# Side-chain swaps in a nanobody against an MmcQ/YjbR family protein

The starting design is a 116-residue nanobody (VHH) with no well-defined position on its target, an MmcQ/YjbR family DNA-binding protein from a Gemmatimonadota bacterium. All structures and binding effects here are model predictions, and experiments might show something different.

Target sequence, possibly a single domain: MPSFLLNGRFLARFRDNDTVLVLQLATISERDVLMELDPRAFFFTEHYRNYPAVLVRLAEVARPLLIDVVREAWRHVASLPPPRPRKKPARGRKRRERSRGPAAA

Starting design: QVQLVESGGGLVQPGGRLRLSCAASGFTGDIYIAQWYRQSPGTERELVAAILPRRGVTDYGDSVKGRFTISRDNAKTTVYLEMNSLKPEDTATYYCSAYSDGEQYWGRGTQVTVSS

Predicted complex (target, then binder):
């Protein structure tokens, strides 16, 4: 399941055979409003309870809303300062997922 | 500095019509989502309608679909709720809400009373 990063920070990831989009938000309140607006399209799993991400059922979300919510997520992540460089592991071949956003759920 | 100010509430007869306005000021970024909620005494707050002002995408609570319309002006600084075919059950304090810059804002509310 490939993750999309922006400046080294988690932005988005597809799940469930590309039927669900996991999207980085600025706050849990933003997710709560989206879920109030469209509870069929917007949800979270227990893994994300205390993490500001929203899951989007791509078959349920209206396309204009999907575009706007993704654009806002992108604006948020793009506004974050670049991650600080860190010492590279000598092993080299593993992806550097240990210091990034949420674990996949 | 950030304000949402509701206006347009009042007393109206059943079957009547009313238009609420929510004027936004002091926002430094675009409003992401704007919403109308309502609450009667002793009840929980209920989502009435939502709009993404940039794109004009709207949605409605089941109890108001087909009767209420949410909209905004060209500058996206005012959000409207046009209420048609009003019923006594629509009596409530109506609150405007908006998301901007990762924060949610609320207005003070405006009273709508539907009575003979």
């Amino acid at each position: 399941m490939p993750s999309f990063l922006l400046n080294g920070r988690f932005l988005a990831r597809f799940r469930d055979n590309d039927t669900v989009l996991v999207l980085q938000l600025a706050t849990i309140s933003e997710r709560d409003v989206l879920m109030e607006l469209d509870p069929r399209a917007f949800f979270f799993t227990e893994h994300y309870r205390n993490y500001p991400a929203v899951l989007v059922r791509l078959a349920e979300v209206a396309r204009p809303l999907l575009i706007d919510v993704v654009r806002e997520a992108w604006r948020h992540v793009a506004s974050l300062p670049p991650p600080r460089p860190r010492k590279k592991p000598a092993r080299g071949r593993k992806r550097r997922e240990r210091s990034r956003g949420p674990a996949a759920a | 500095q950030v304000q949402l100010v509701e206006s347009g509430g009042g007393l109206v007869q059943p079957g009547g019509r009313l238009r609420l306005s929510c004027a936004a000021s002091g926002f430094t970024g675009d409003i992401y989502i704007a919403q109308w909620y309502r609450q009667s005494p002793g009840t929980e707050r209920e989502l009435v309608a939502a709009i993404l002002p940039r794109r004009g995408v709207t949605d409605y609570g089941d109890s108001v679909k087909g009767r209420f319309t949410i909209s905004r002006d060209n500058a996206k600084t005012t959000v409207y709720l046009e209420m048609n075919s009003l019923k006594p059950e629509d009596t409530a304090t109506y609150y405007c809400s908006a998301y901007s810059d990762g924060e949610q804002y609320w207005g003070r509310g405006t009273q709508v009373t539907v009575s003979s």

Residues are numbered sequentially along each chain, not by an antibody scheme. Every swap is in the nanobody, and each variant is compared with its parent, the best design so far.

## 1. Tyr32Phe and Arg55Ser

These swaps remove a hydroxyl from CDR1 and a positive charge from CDR2, where neither old residue has reliable contacts. Predicted affinity is essentially unchanged. The nanobody still finds no settled position, and the starting design remains the parent.

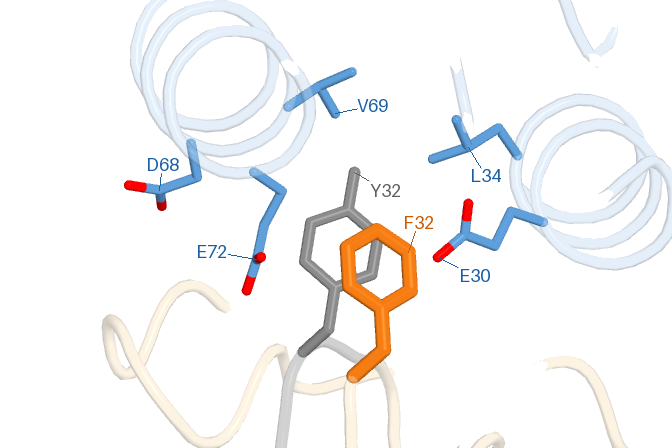
Tyr32Phe near target Glu30, Val69 and Glu72, with the old side chain gray, the new one orange and target residues blue. The close-ups each come from a single predicted structure, whose polar contacts are dashed; a bond that most other predictions lack is treated as absent in the text.

## 2. Asp59Glu

Asp59 in CDR2, with no known partner, grows by one methylene and keeps its charge. The variant is predicted to bind about as well as the parent. Its placement stays uncertain, and the swap is dropped.

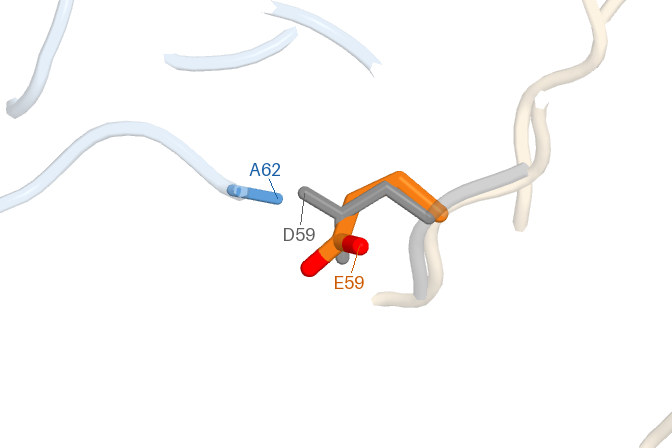
Asp59Glu near target Ala62, with the old binder laid onto the new pose.

## 3. Arg54Glu

This swap reverses the charge of CDR2's Arg54, which also lacks defined contacts. Predicted affinity holds roughly level. Charge reversal here is not enough to settle the nanobody on the target, so Arg54 stays.

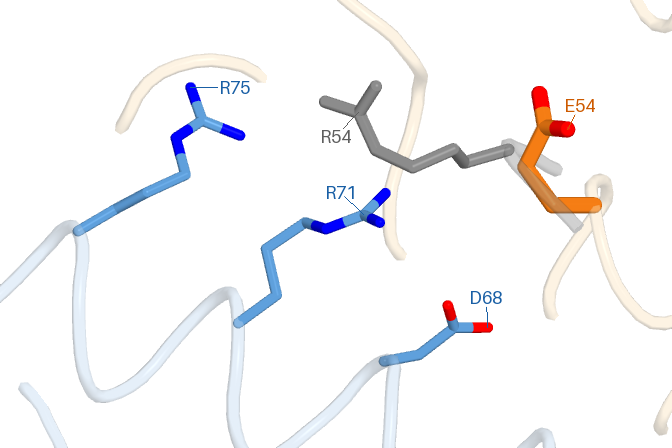
Arg54Glu with target Asp68, Arg71 and Arg75.

## 4. Tyr32Pro and Arg54Trp

A rigid proline enters CDR1 and a bulky aromatic enters CDR2, replacing residues without established partners. Predicted affinity decreases, and both swaps are discarded. With no dependable model of the complex, contacts cannot explain the loss.

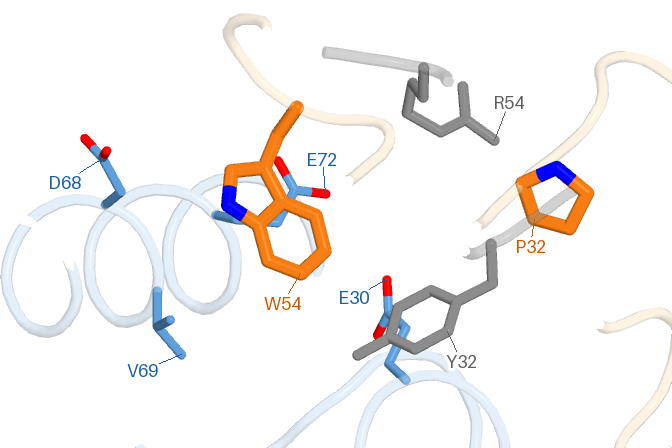
Tyr32Pro and Arg54Trp near target Glu30, Asp68 and Glu72, with the old binder laid onto the new pose.

## 5. Leu52Arg

Leu52, a hydrophobic CDR2 residue with no assignable contacts, becomes long and positively charged. This variant is predicted to bind worse and is set aside. Its position is unresolved too, leaving the cause open.

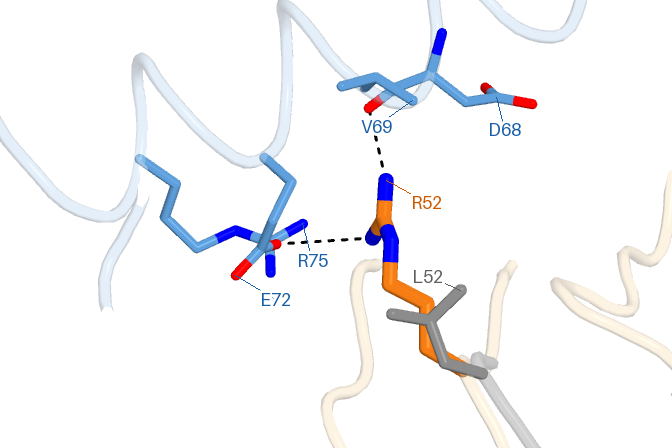
Leu52Arg near target Asp68, Val69 and Glu72, with the old binder laid onto the new pose.

## 6. Tyr32His and Ile33Phe

Two CDR1 neighbours, neither with a clear partner, change to a smaller polar ring and a larger hydrophobic side chain. The pair lowers predicted affinity and is not kept. No stable arrangement emerges to show which swap is responsible.

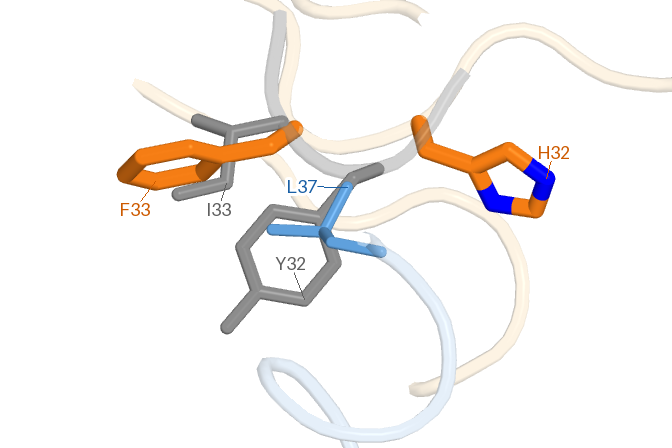
Tyr32His and Ile33Phe with target Leu37, the old binder laid onto the new pose.

## 7. Arg55Ser and Val57Tyr

In CDR2, where the parent has no defined contacts, a long cation becomes a small alcohol and valine becomes a large aromatic. Predicted affinity increases greatly, and this variant becomes the parent.

The nanobody now sits in a definite position against a largely helical face of the target. Ser55 hydrogen-bonds to target Asp68, while Tyr57 rests against target Ala62 and Leu65. A ring covering nonpolar surface beside a short polar link plausibly anchors the loop. Arg55Ser brought no gain alongside Tyr32Phe, which hints that Tyr57 matters, although neither swap is made alone here.

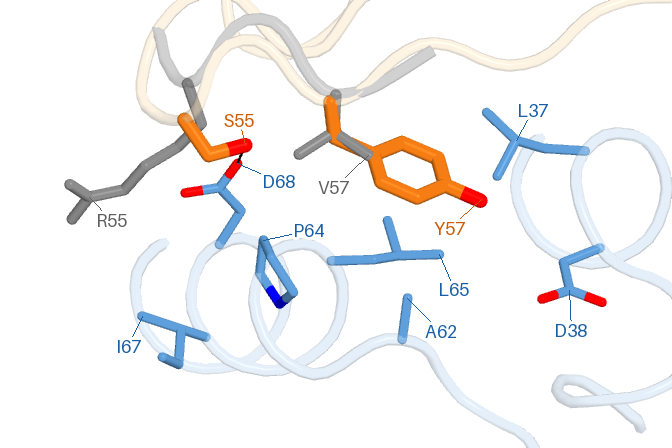
Arg55Ser and Val57Tyr with target Ala62, Pro64, Leu65 and Asp68.

## 8. Ile33Leu and Ser55Thr

Ile33 in CDR1 only grazes target Val33 and Leu34, and Ser55 bonds to target Asp68. With both conservative swaps, the variant is predicted to bind much worse, so the parent stands. The defined placement is lost. Threonine's extra methyl may crowd the Asp68 contact, but the altered branching at position 33 could also contribute.

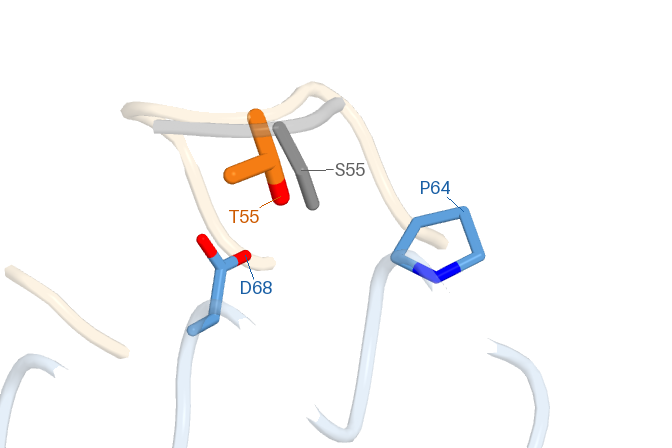
Ser55Thr near target Pro64 and Asp68, with the variant laid onto the earlier design's pose.

## 9. Tyr57Asn

The ring lying against target Ala62 and Leu65 gives way to a short amide. Predicted affinity falls steeply, and Tyr57 is retained. This single swap leaves the nanobody without a settled position, probably because a small polar group cannot cover the nonpolar patch as the ring does.

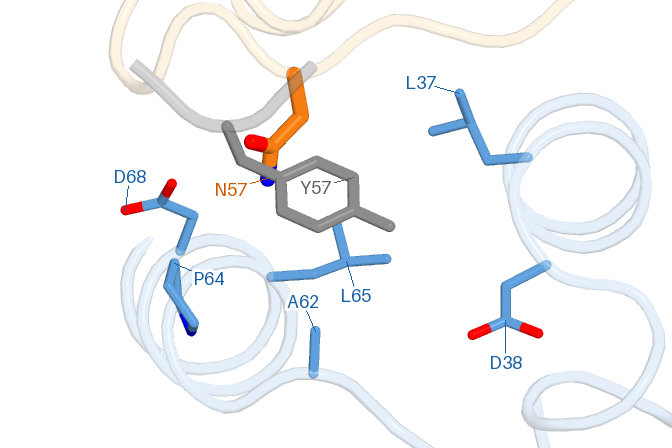
Tyr57Asn with target Leu37, Ala62 and Leu65.

## 10. Ile33Val and Asp101Asn

Ile33, which brushes target Val33 and Leu34, is shortened, and CDR3's Asp101, salt-bridged to target Arg75, is neutralized. The variant is predicted to bind worse and is dropped. The nanobody's Val33 makes no steady contact, and Asn101 keeps only a hydrogen bond to Arg75. Either small loss could account for the decline.

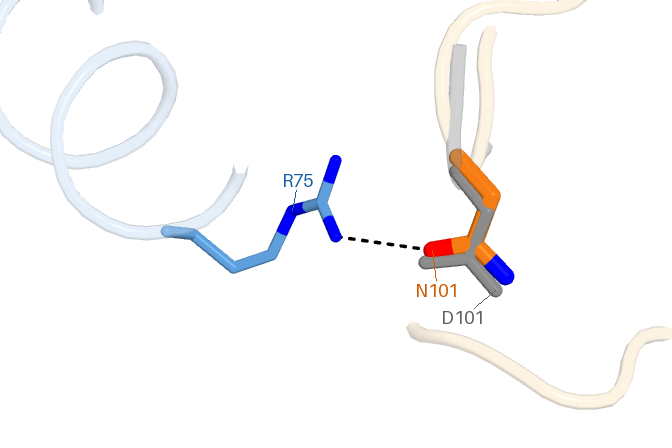
Asp101Asn with target Arg75.

## 11. Ser55Thr and Tyr57Val

Ser55, the partner of target Asp68, gains a methyl, while Tyr57, over target Ala62 and Leu65, reverts to valine. A large decrease in predicted affinity follows, and neither swap survives. The placement again becomes uncertain. Valine is hydrophobic but may be too short for the patch, though threonine's share cannot be separated.

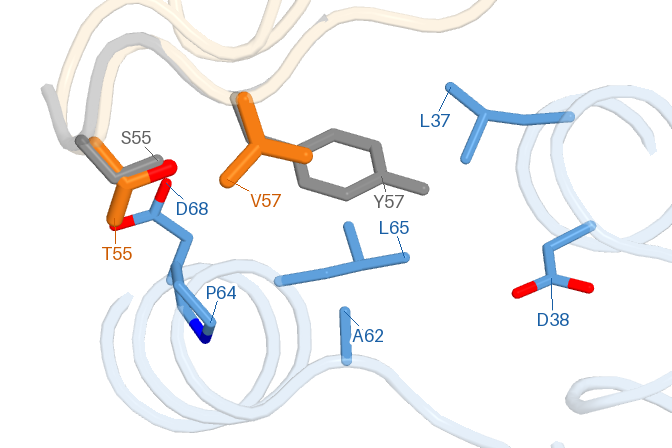
Ser55Thr and Tyr57Val near target Ala62, Leu65 and Asp68, with the variant laid onto the earlier design's pose.

## 12. Ser55Asn and Asp59Gln

Amides replace Ser55, bonded to target Asp68, and Asp59, which lightly touches target Leu37. Predicted affinity hardly moves, and the parent is kept.

Asn55 bonds instead to the backbone of target Pro64. Gln59 and the nanobody's Ala50 both settle against target Leu37, but the salt bridge from Asp101 to target Arg75 disappears. Gains and losses may cancel, and position 55 seems able to accept another small polar residue.

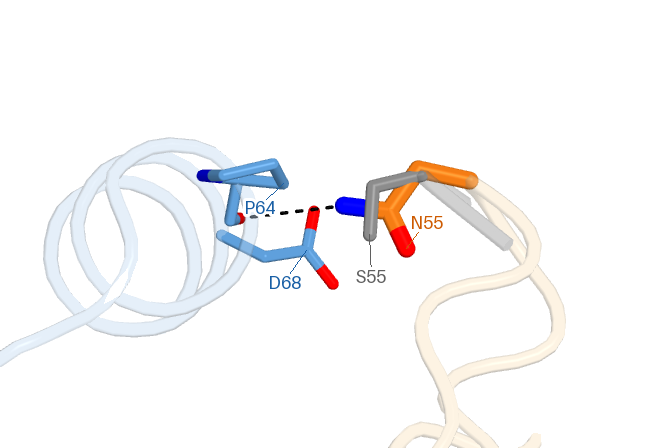
Ser55Asn with target Pro64 and Asp68.

## 13. Ala50Glu and Ser55Pro

Ala50 in CDR2, just reaching target Leu37, becomes an acid, and Ser55, bonded to target Asp68, becomes proline. The result is predicted to bind far worse and is discarded. No reliable placement remains. Glutamate would bring charge to a hydrophobic contact, while proline cannot donate a hydrogen bond and constrains the loop, so either could be responsible.

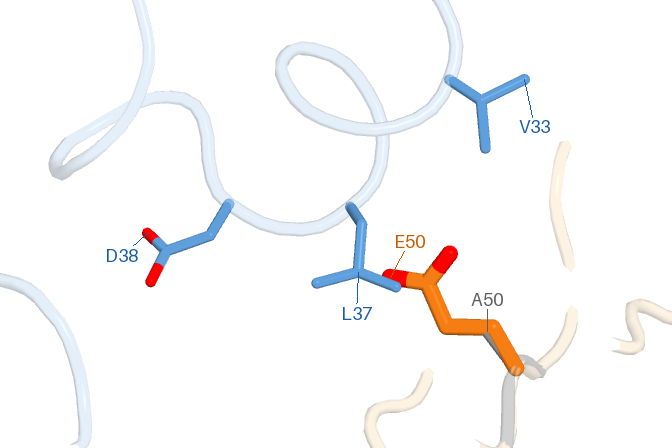
Ala50Glu near target Val33, Leu37 and Asp38, with the variant laid onto the earlier design's pose.

## 14. Tyr32Arg and Tyr99Asn

Tyr32 hydrogen-bonds to target Glu30 and lies against Glu30, Val69 and Glu72. Tyr99 in CDR3 bonds to target Thr27, Ser29 and the Glu30 backbone, and presses against Glu30 and Val33. Replacing both decreases predicted affinity sharply, and the parent stands.

Arg32 forms salt bridges with target Glu30 and Asp68 and still touches Glu72, but leaves Val69. Asn99 keeps only the bond to Ser29. Elsewhere, Leu52 loses target Leu65, Leu47 meets target Leu37, and Arg54 moves from target Arg71 to a salt bridge with Glu72, close to Arg75. The new ion pairs apparently cannot repay the lost nonpolar contact.

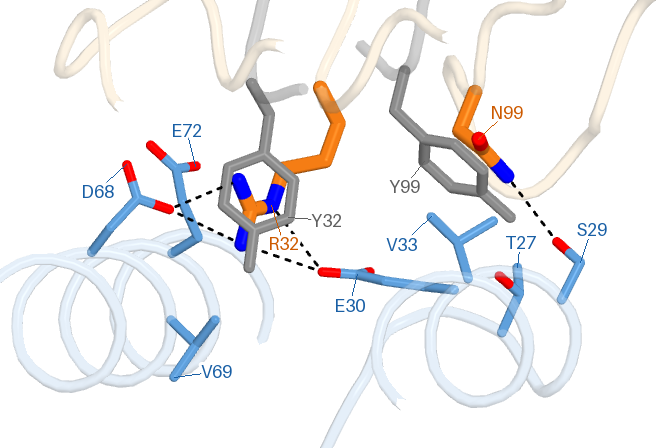
Tyr32Arg and Tyr99Asn with target Ser29, Glu30, Val33, Asp68 and Glu72.

## 15. Tyr99Leu

Leucine replaces Tyr99, which bonds to target Thr27, Ser29 and the Glu30 backbone and lies against Glu30 and Val33. Predicted affinity increases, making this variant the new parent.

Leu99 gives up all those hydrogen bonds but keeps the close contact with Glu30 and Val33. Nonpolar fit therefore seems to matter more here, in keeping with the previous variant's Asn99. Hydrogen bonds may add little when their partners could equally bond to water.

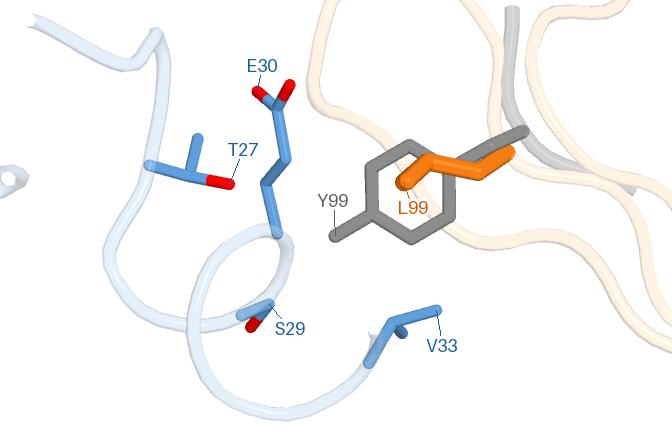
Tyr99Leu with target Thr27, Ser29, Glu30 and Val33.

## 16. Tyr32Glu and Leu52Trp

Tyr32, against target Glu30, Val69 and Glu72, becomes an acid, and Leu52, against target Leu65 and Asp68, becomes tryptophan. This variant is predicted to bind much worse and is not kept.

The nanobody shifts. Glu32 sits near the like charges of target Glu30 and Glu72, while Trp52 extends its contacts to target Leu34 and Leu37. Leu99 loses target Val33, and Arg54 exchanges target Arg71 for Arg75. Repulsion, displacement by the larger ring, or both could explain the loss.

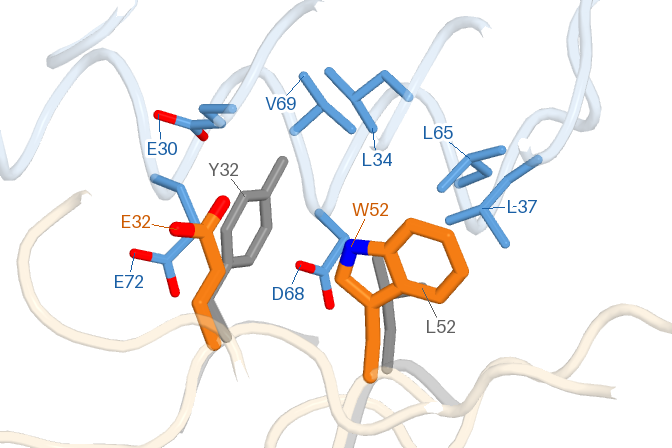
Tyr32Glu and Leu52Trp with target Glu30, Leu34, Leu37, Leu65 and Glu72.

## 17. Ser55His

Ser55, hydrogen-bonded to target Asp68, is exchanged for an imidazole ring. Predicted affinity drops substantially, so serine stays. His55 keeps a bond to Asp68 and adds contact with target Pro64 and Asp68, so the contacts alone do not explain the result. A tight size limit would fit both this loss and the apparent tolerance of asparagine.

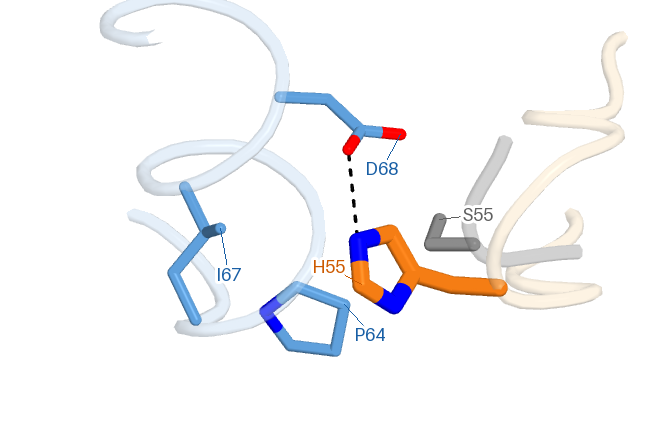
Ser55His with target Pro64, Ile67 and Asp68.

## 18. Asp101Trp

Asp101, salt-bridged to target Arg75, becomes a large aromatic. The variant is predicted to bind about equally well, and the parent is retained. Trp101 lies against target Arg75 and Ser79. That contact may compensate for the ion pair, suggesting that a negative charge is optional here.

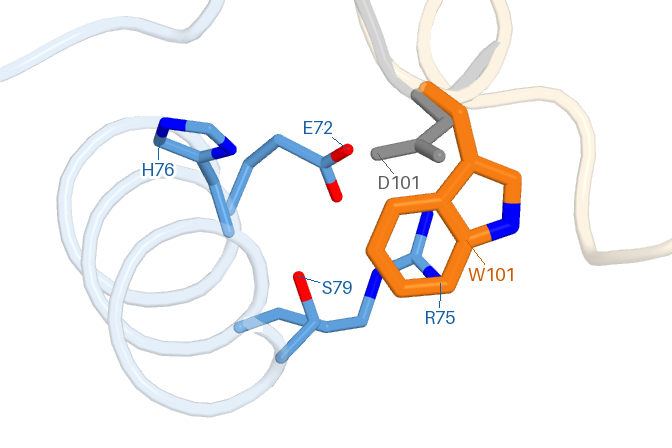
Asp101Trp with target Glu72, Arg75 and Ser79.

## 19. Tyr32His and Arg54His

Histidines replace Tyr32, against target Glu30, Val69 and Glu72, and Arg54, which lies along target Arg71 despite their like charges. Predicted affinity decreases greatly, and both swaps are dropped.

His32 bonds to Glu30 and touches Glu72 but loses Val69. His54 trades its close fit against Arg71 for a hydrogen bond, and Asp101 now lies near the like charge of target Glu72. Lost surface contact may outweigh the new bonds, though neither swap is isolated.

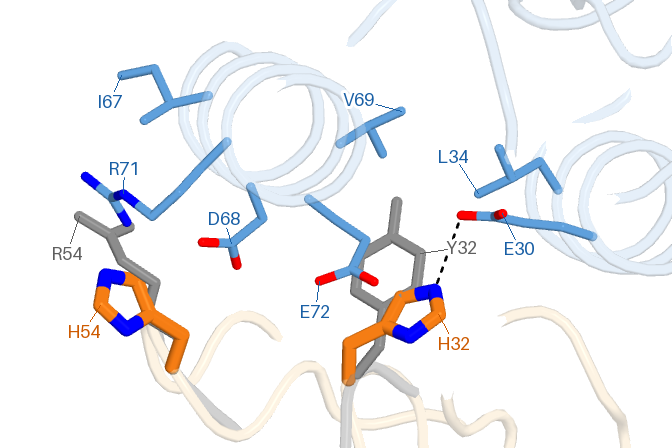
Tyr32His and Arg54His with target Glu30, Val69, Arg71 and Glu72.

## The final design

The best design is variant 15, carrying Arg55Ser, Val57Tyr and Tyr99Leu. It has a confidently modelled interface and is predicted to bind far better than the starting design.

Final sequence: QVQLVESGGGLVQPGGRLRLSCAASGFTGDIYIAQWYRQSPGTERELVAAILPRSGYTDYGDSVKGRFTISRDNAKTTVYLEMNSLKPEDTATYYCSALSDGEQYWGRGTQVTVSS

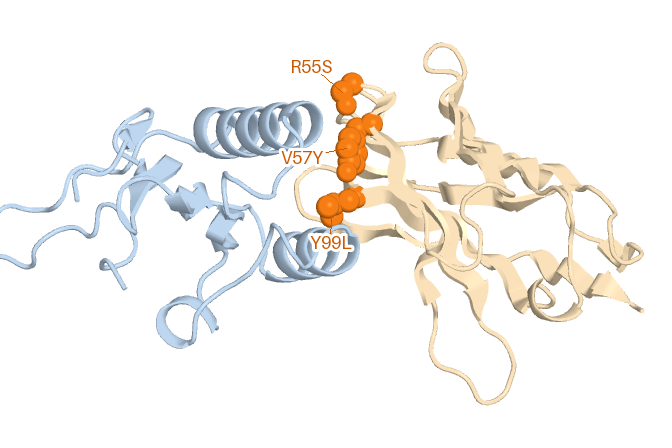
The final complex, with the target pale blue, the binder pale orange and the side chains that differ from the start as orange spheres.

## What the target wants from a binder

The predictions favor covering the nonpolar patches among this surface's charged residues. In CDR2, that means a large aromatic at 57 over target Ala62 and Leu65, leucine at 52 against target Leu65 and Asp68, and a small polar residue at 55, such as serine bonded to Asp68. In CDR3, leucine at 99 suits target Glu30 and Val33 better than tyrosine does. In CDR1, Tyr32 spans target Glu30, Val69 and Glu72. Every replacement tried there in the settled complex loses Val69 and lowers predicted affinity, although always alongside a second swap.

Around these positions, framework Tyr37 and Leu47 meet target Glu36, Arg54 lies along target Arg71, and the Gly102 backbone bonds to target Thr27. Position 101 accepts either aspartate or tryptophan against target Arg75.

The predictions argue most directly against a small polar residue at 57 and histidine at 55. Paired swaps also cast doubt on threonine or proline at 55, charge at 32 or 50, tryptophan at 52, asparagine at 99 and changes to Ile33. Across these variants, extra hydrogen bonds and salt bridges are a poor substitute for well-fitted nonpolar contact.